# Tuning a nanobody against a DUF1934 family protein

The target is a DUF1934 family protein from Carnobacteriaceae: MRKVKINFISTIKQENVLKVKKEYIGHLIEKNHCYYLRYKDAEYGKVTVKYDKVTHTITCLWENHHVKRMVFSMEYVTEMLYQLPQSHLLLDVHTMMLNVDIFEDLLKKIVFAYQLKEKDDIFGEYTIQYDIRPC

The starting nanobody, numbered sequentially along its chain: QVQLQESGGGLVQAGGSLRLSCAASGNIYVSKFLGWYRQAPGKEREFVAAITSGGSTDYADSVKGRFTISRDNAKNTVYLQMNSLKPEDTAVYYCASMLQGYWGQGTQVTVSS

Backbone model:
Amino acid sequence: MRKVKINFISTIKQENVLKVKKEYIGHLIEKNHCYYLRYKDAEYGKVTVKYDKVTHTITCLWENHHVKRMVFSMEYVTEMLYQLPQSHLLLDVHTMMLNVDIFEDLLKKIVFAYQLKEKDDIFGEYTIQYDIRPC
Amino acid sequence: QVQLQESGGGLVQAGGSLRLSCAASGNIYVSKFLGWYRQAPGKEREFVAAITSGGSTDYADSVKGRFTISRDNAKNTVYLQMNSLKPEDTAVYYCASMLQGYWGQGTQVTVSS
Repeated sequence: MRKVKINFISTIKQENVLKVKKEYIGHLIEKNHCYYLRYKDAEYGKVTVKYDKVTHTITCLWENHHVKRMVFSMEYVTEMLYQLPQSHLLLDVHTMMLNVDIFEDLLKKIVFAYQLKEKDDIFGEYTIQYDIRPC
Repeated sequence: QVQLQESGGGLVQAGGSLRLSCAASGNIYVSKFLGWYRQAPGKEREFVAAITSGGSTDYADSVKGRFTISRDNAKNTVYLQMNSLKPEDTAVYYCASMLQGYWGQGTQVTVSS
């Protein structure tokens, strides 16, 4: 377990790009071919970002969100469950880009881009970036 | 620039009705999944209703059967028809883009006894 400073950038693509930039203090854990980035967000609670080196996938988990879990993979389409009180919305997650920078066994950067779709109907496009450094 | 513009709030007596509107502009994805939240003084913001571009809807238990969400795709606008209003429905009502996290400025609904 290592204490880290995390710069988070979320970009919503289309027209004038909206960027959300946040800074966190969190922890980086390496276990069983995976990196786990863990931090707390004021709105979403505990957040875990898992990178699996073997499968080249990102898994995101949120404690306090309508979406509890997302998986990003360049190999296959995954599903996002948006939970509502009496129903749910199920959208396909199409990962368009997934780049991970590891230097001297330290996770330094994660960048991925994806589309949320129902069949051919696009509900959103996003780019997510994490810059990670020891502190 | 994304804008969510609420309108239609006001003062109404218990048992009455109001219709709220939310017009979305500035991004083609923002209107794909729109919803209403409300916040009463001293309380946390709570979900009220949501609708997708395909017409799927959901409601909080406290408003089901009394409120109806609908949309006009030509106007990029969603509506909240609020019937059988109660004093406990008094709140600022916010329009939200459920997937992008944009919020309107809110419109006040006050239900008197």

All structures and binding effects here come from computation, not experiment.

## Round 1: K32→F and M98→L

Problem: Suppose someone swaps in K32→F and M98→L. Is that a predicted upgrade for binding?

Solution: No, a large downgrade. In the parent, here the starting nanobody, CDR1's K32 forms a salt bridge with target D121 and rests against target F123, while CDR3's M98 lies against target Y82. Phenylalanine cannot keep the charge pair, and leucine is less flexible than methionine. The variant has no reliable pose, so the cause stays uncertain.

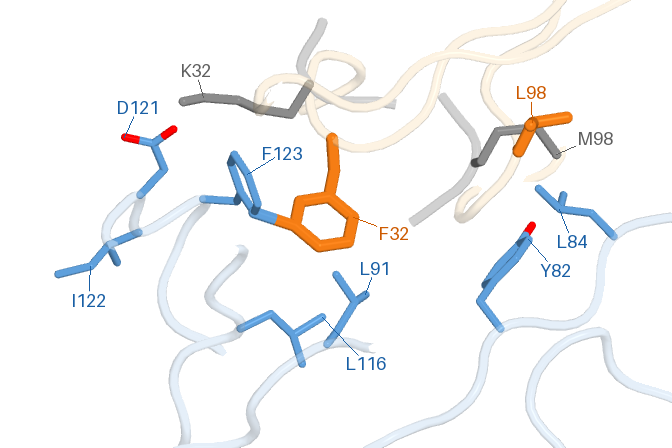
K32→F and M98→L near target Y82, D121 and F123, with old side chains gray, new ones orange and target residues blue. Only one of the repeated predictions is pictured each time, with dashes for its possible hydrogen bonds; the description keeps to bonds found in a majority of the models.

## Round 2: Y29→M and L99→M

Problem: Are Y29→M and L99→M likely to make the binder stickier toward the target?

Solution: No, likely far less sticky. CDR1's Y29 covers target I122 through E125 and hydrogen-bonds to E125; methionine only grazes that strand. CDR3's L99 nestles among target Y82, L91, L116 and F123, of which methionine keeps only Y82 and F123. The flexible replacements seem to fit these surfaces less snugly.

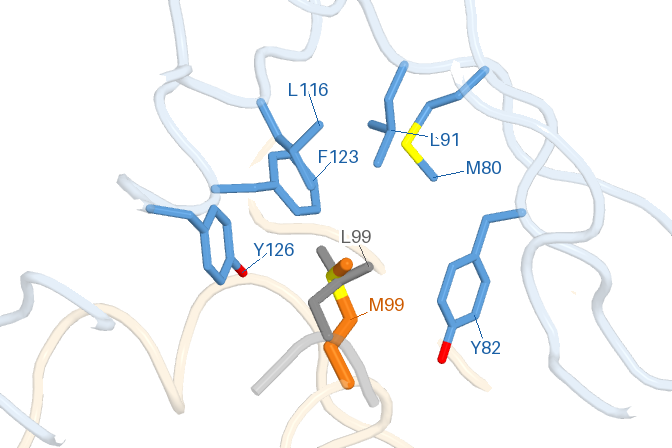
L99→M among target Y82, L91, L116 and F123.

## Round 3: T52→W and D58→L

Problem: Do T52→W and D58→L hurt the binder's predicted binding?

Solution: Yes, badly. In CDR2, T52 touches target L89, and D58 hydrogen-bonds to target Q86 and S87. Tryptophan may be too bulky, and leucine's side chain cannot hydrogen-bond, but with no trustworthy pose these remain guesses.

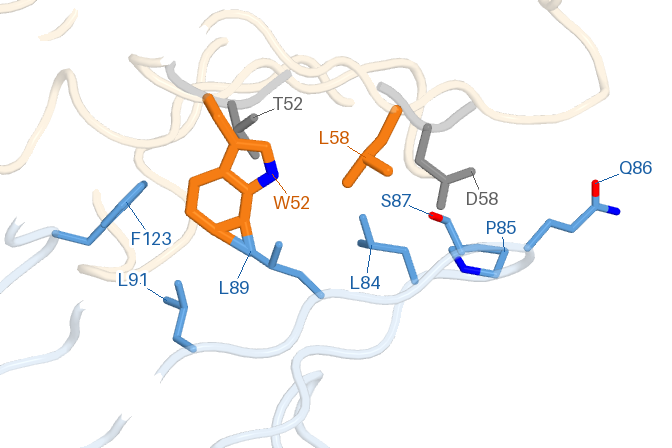
T52→W and D58→L near target Q86, S87 and L89.

## Round 4: Y29→S and L99→V

Problem: How does the variant with Y29→S and L99→V compare with the parent in predicted affinity?

Solution: It falls far short, and its placement on the target is uncertain. Both side chains shrink, probably leaving the target's I122 to E125 strand and its hydrophobic patch around L91 poorly covered.

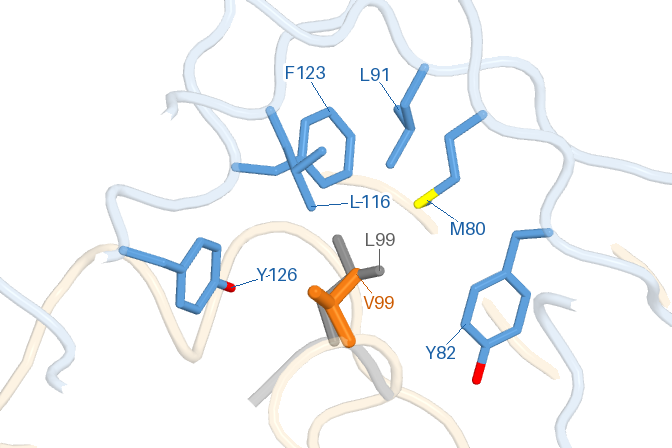
L99→V among target Y82, L91, L116 and F123.

## Round 5: S53→E and D58→Y

Problem: Suppose S53→E and D58→Y go in. Does the model see an upgrade?

Solution: No, more of a wash, so the parent stays. In CDR2, S53 only brushes the target, while glutamate sits near the like-charged target D121. Y58 keeps contact with target L84 but loses aspartate's hydrogen bonds. Binder K32 gains a bond to the backbone of target I122, which may compensate. Evidently the aspartate is replaceable.

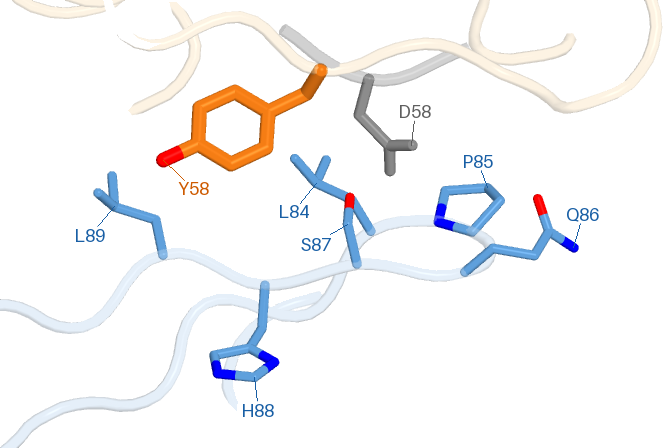
D58→Y beside target L84, Q86 and S87.

## Round 6: N27→G and T57→H

Problem: Are N27→G and T57→H likely to make the binder stickier?

Solution: Yes, likely stickier, and this becomes the parent. Position 27 in CDR1 only skims target Q14 before and after, as position 57 in CDR2 does target S87. Their surroundings change more: binder I28 now reaches target E15, and Y29 gains a backbone hydrogen bond to target Q14. Glycine's flexibility may let CDR1 settle closer, though histidine could also contribute.

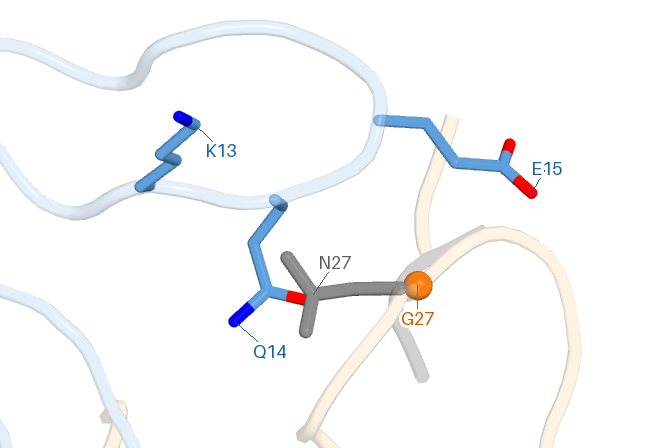
N27→G near target K13, Q14 and E15.

## Round 7: Y29→V and Y102→R

Problem: Do Y29→V and Y102→R hurt modelled binding?

Solution: Yes, severely. V29 gives up tyrosine's hold on target I122 through E125, making only a backbone hydrogen bond to target E15. In CDR3, Y102 lies against target Q14 and L18, whereas arginine finds no lasting partner. Binder I28 and Q100 lose contacts too, suggesting that both loops loosen.

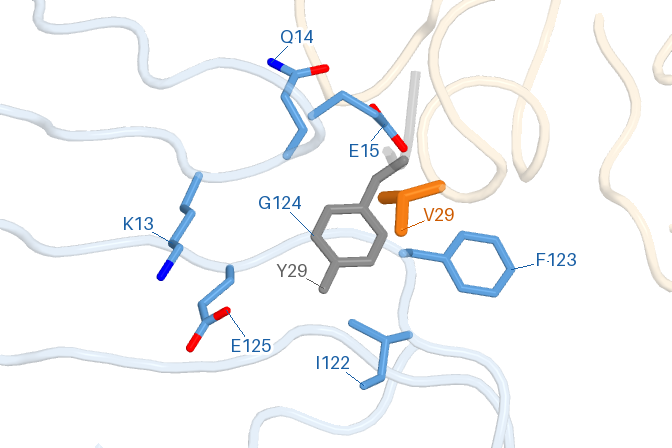
Y29→V near target E15, F123 and E125.

## Round 8: G27→N and Y29→F

Problem: How does the variant with G27→N and Y29→F compare with the parent in computed affinity?

Solution: It falls short. F29 still covers target I122 through E125 but lacks the hydroxyl that bonds to E125. The restored N27 touches target Q14, yet both CDR1 contacts gained in round 6 disappear. Either substitution could be responsible. The drop is milder than with nonaromatic replacements at 29, hinting that the ring matters.

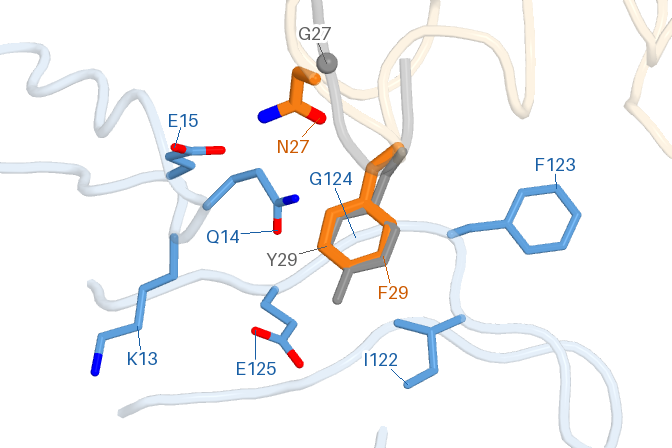
G27→N and Y29→F near target Q14, F123 and E125.

## Round 9: I28→N and S53→V

Problem: Suppose someone introduces I28→N and S53→V. Is that an expected upgrade?

Solution: No, more of a wash, and neither is kept. CDR1's I28 leans on target Q14 and E15, while asparagine merely brushes Q14. V53 exchanges serine's hydrogen bond to target D121 for nonpolar contact with target F123. Small gains and losses may cancel.

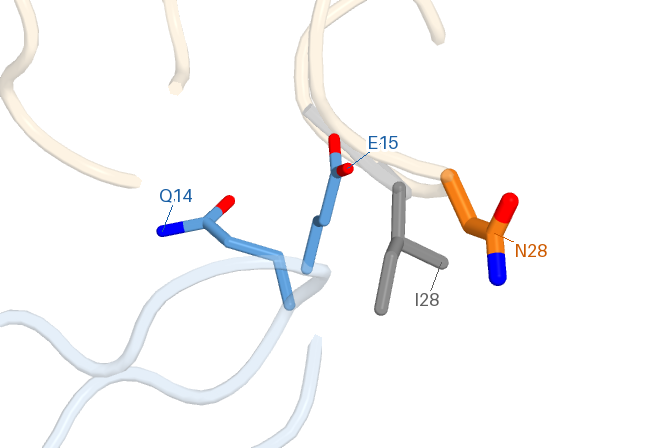
I28→N beside target Q14 and E15.

## Round 10: G26→L and K32→P

Problem: Are G26→L and K32→P likely to make the binder stickier?

Solution: No, likely much less sticky, and no dependable pose emerges. In CDR1, G26 only skims target E15, while K32 pairs with target D121. Proline removes that charge, and both substitutions restrict the backbone, which may distort the loop.

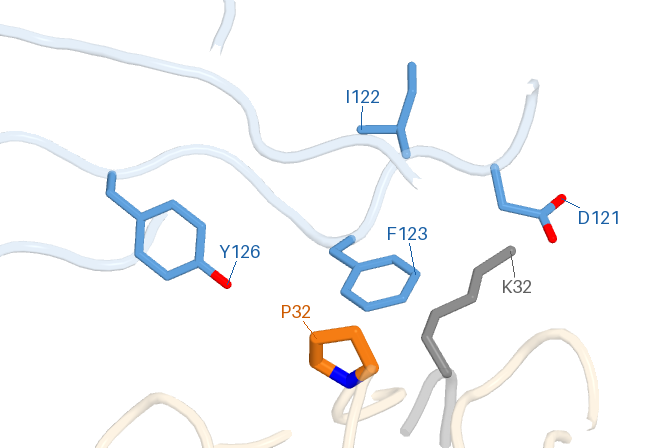
K32→P near target D121 and F123.

## Round 11: I28→N and G54→R

Problem: Do I28→N and G54→R hurt predicted binding?

Solution: No, they help, and this becomes the parent. CDR2's G54 has no persistent contact, but arginine forms salt bridges with target E118 and D121. N28 keeps a backbone hydrogen bond to target Q14 while losing isoleucine's packing. A long, positive side chain suits this acidic patch, making arginine the likelier contributor, although it is never tried alone.

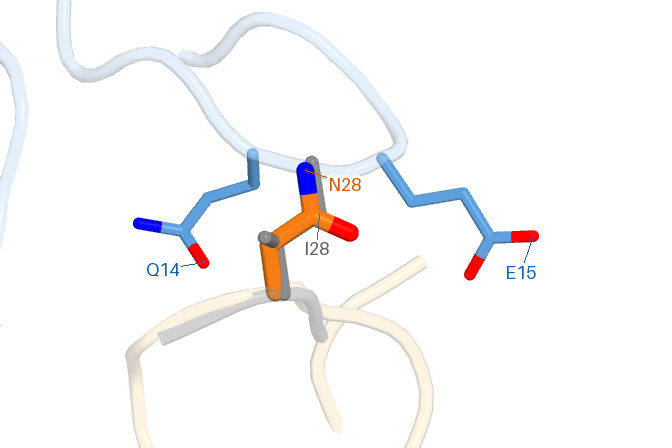
I28→N next to target Q14 and E15.

## Round 12: G27→F and T52→R

Problem: How does the variant with G27→F and T52→R compare with the parent in predicted affinity?

Solution: It falls far short. F27, like glycine, only grazes target Q14 and E15. R52 keeps threonine's contact with target L89, loses target F123 and adds a salt bridge to target E118. These contacts don't explain so large a drop; a stiffer CDR1 or crowding at 52 might.

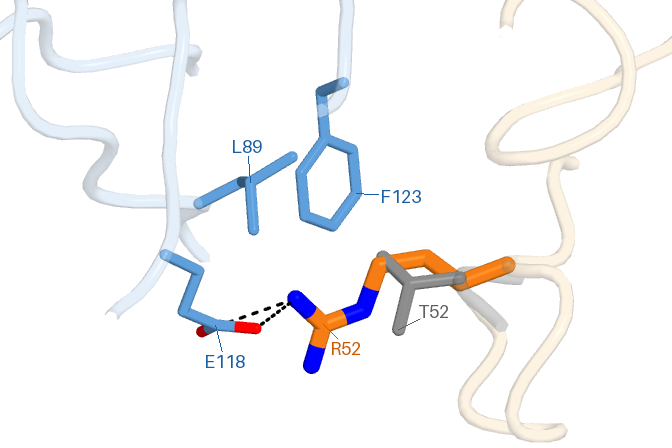
T52→R near target L89, E118 and F123.

## Round 13: K32→V and F33→Y

Problem: Suppose K32→V and F33→Y are swapped in. Is that a modelled upgrade?

Solution: No, a steep downgrade, with no credible pose. Valine cannot make K32's salt bridge to target D121. CDR1's F33 sits against target Y82, L84 and L89, a greasy surface that may not welcome a hydroxyl. Either could account for the loss.

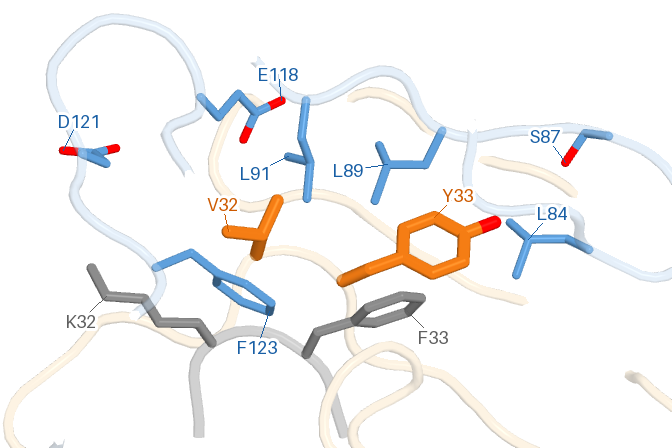
K32→V and F33→Y near target L84, L89, D121 and F123.

## Round 14: Y29→M and L99→F

Problem: Are Y29→M and L99→F likely to make the binder stickier?

Solution: No, likely far less sticky. M29 loses tyrosine's contact with target I122 and its hydrogen bond to target E125. F99 touches more than leucine does, adding target M80 and L91, but loses the backbone hydrogen bond to target Y126. Binder R54 also loses its salt bridge to target E118. The larger ring may displace the binder, though M29 alone could explain the result.

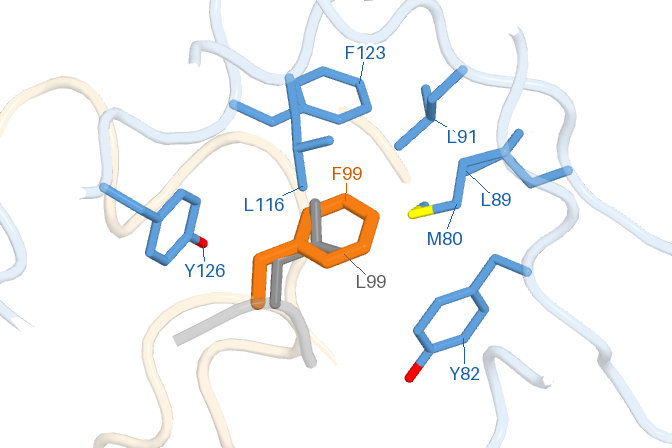
L99→F among target M80, Y82, L91 and Y126.

## Round 15: S53→Y and D58→Q

Problem: Do S53→Y and D58→Q hurt computed binding?

Solution: No, they help, and this becomes the parent. Y53 rests against target D121, which serine only brushes. Q58 trades aspartate's hydrogen bonds to target Q86 and S87 for one to the backbone of target H88, and reaches target L89. A longer, neutral side chain may better suit this partly hydrophobic edge. Binder T52 also gains a hydrogen bond to target E118. The two substitutions' contributions cannot be separated.

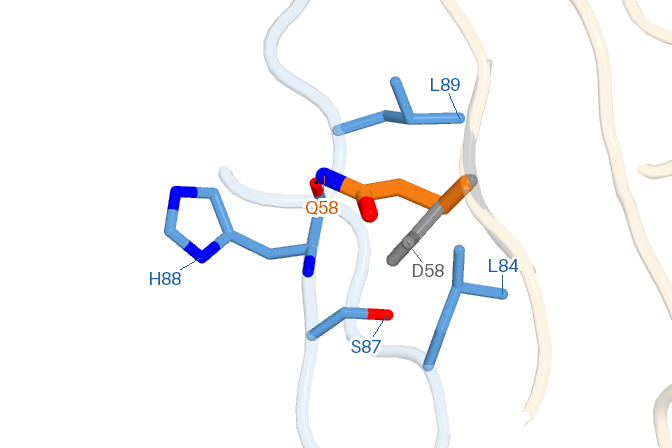
D58→Q near target L84, S87, H88 and L89, with the old binder laid onto the new pose.

## Round 16: Y59→L and Y102→F

Problem: How does the variant with Y59→L and Y102→F compare with the parent in expected affinity?

Solution: It matches closely, so the parent stays. CDR2's Y59 only grazes target S87, and Y102 hydrogen-bonds to target Q14. Neither replacement holds a contact, suggesting that these interactions add little.

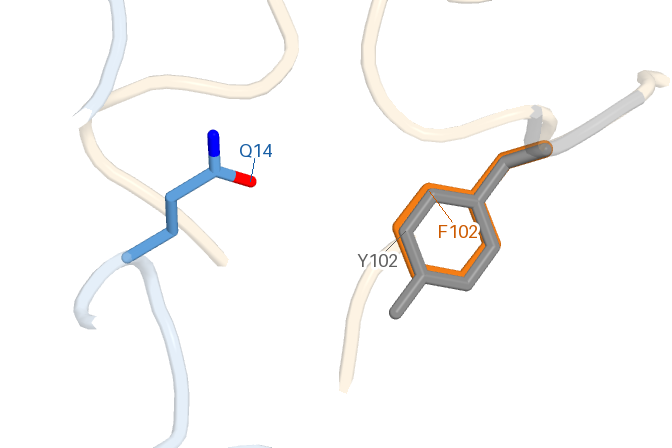
Y102→F near target Q14.

## What the target wants

The best design comes from round 15 and carries N27→G, I28→N, S53→Y, G54→R, T57→H and D58→Q. It is predicted to bind far better than the start, with a confidently modelled interface.

Its sequence: QVQLQESGGGLVQAGGSLRLSCAASGGNYVSKFLGWYRQAPGKEREFVAAITYRGSHQYADSVKGRFTISRDNAKNTVYLQMNSLKPEDTAVYYCASMLQGYWGQGTQVTVSS

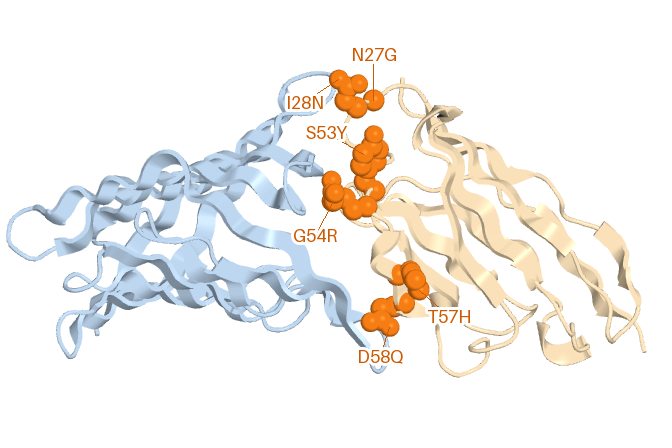
The final complex, with the target pale blue, the binder pale orange and side chains that differ from the start as orange spheres.

Because substitutions come in pairs, preferences at single positions are inferences. The predictions favor a hydrophobic center: binder F33, M98 and L99 against the target surface formed by Y82, L89, L91, L116 and F123, with framework F47 against target L84 and P85. Binder position 29 appears to need tyrosine, with its ring along target I122 through E125 and its hydroxyl available to E125.

Around that center, the predictions favor positive charge from binder K32 and R54 facing the target's acidic E118 and D121. They also favor a small polar residue at binder position 52, glycine at 27, and Y53 together with Q58, whose amide can bond to the target backbone. Binder positions 28 and 59 look tolerant, and 102 accepts phenylalanine.

The predictions argue against replacing binder Y29, K32 or L99, or putting a bulky residue at 52. Every variant that does so is modelled as weaker, even when it adds a salt bridge or extra hydrophobic contact.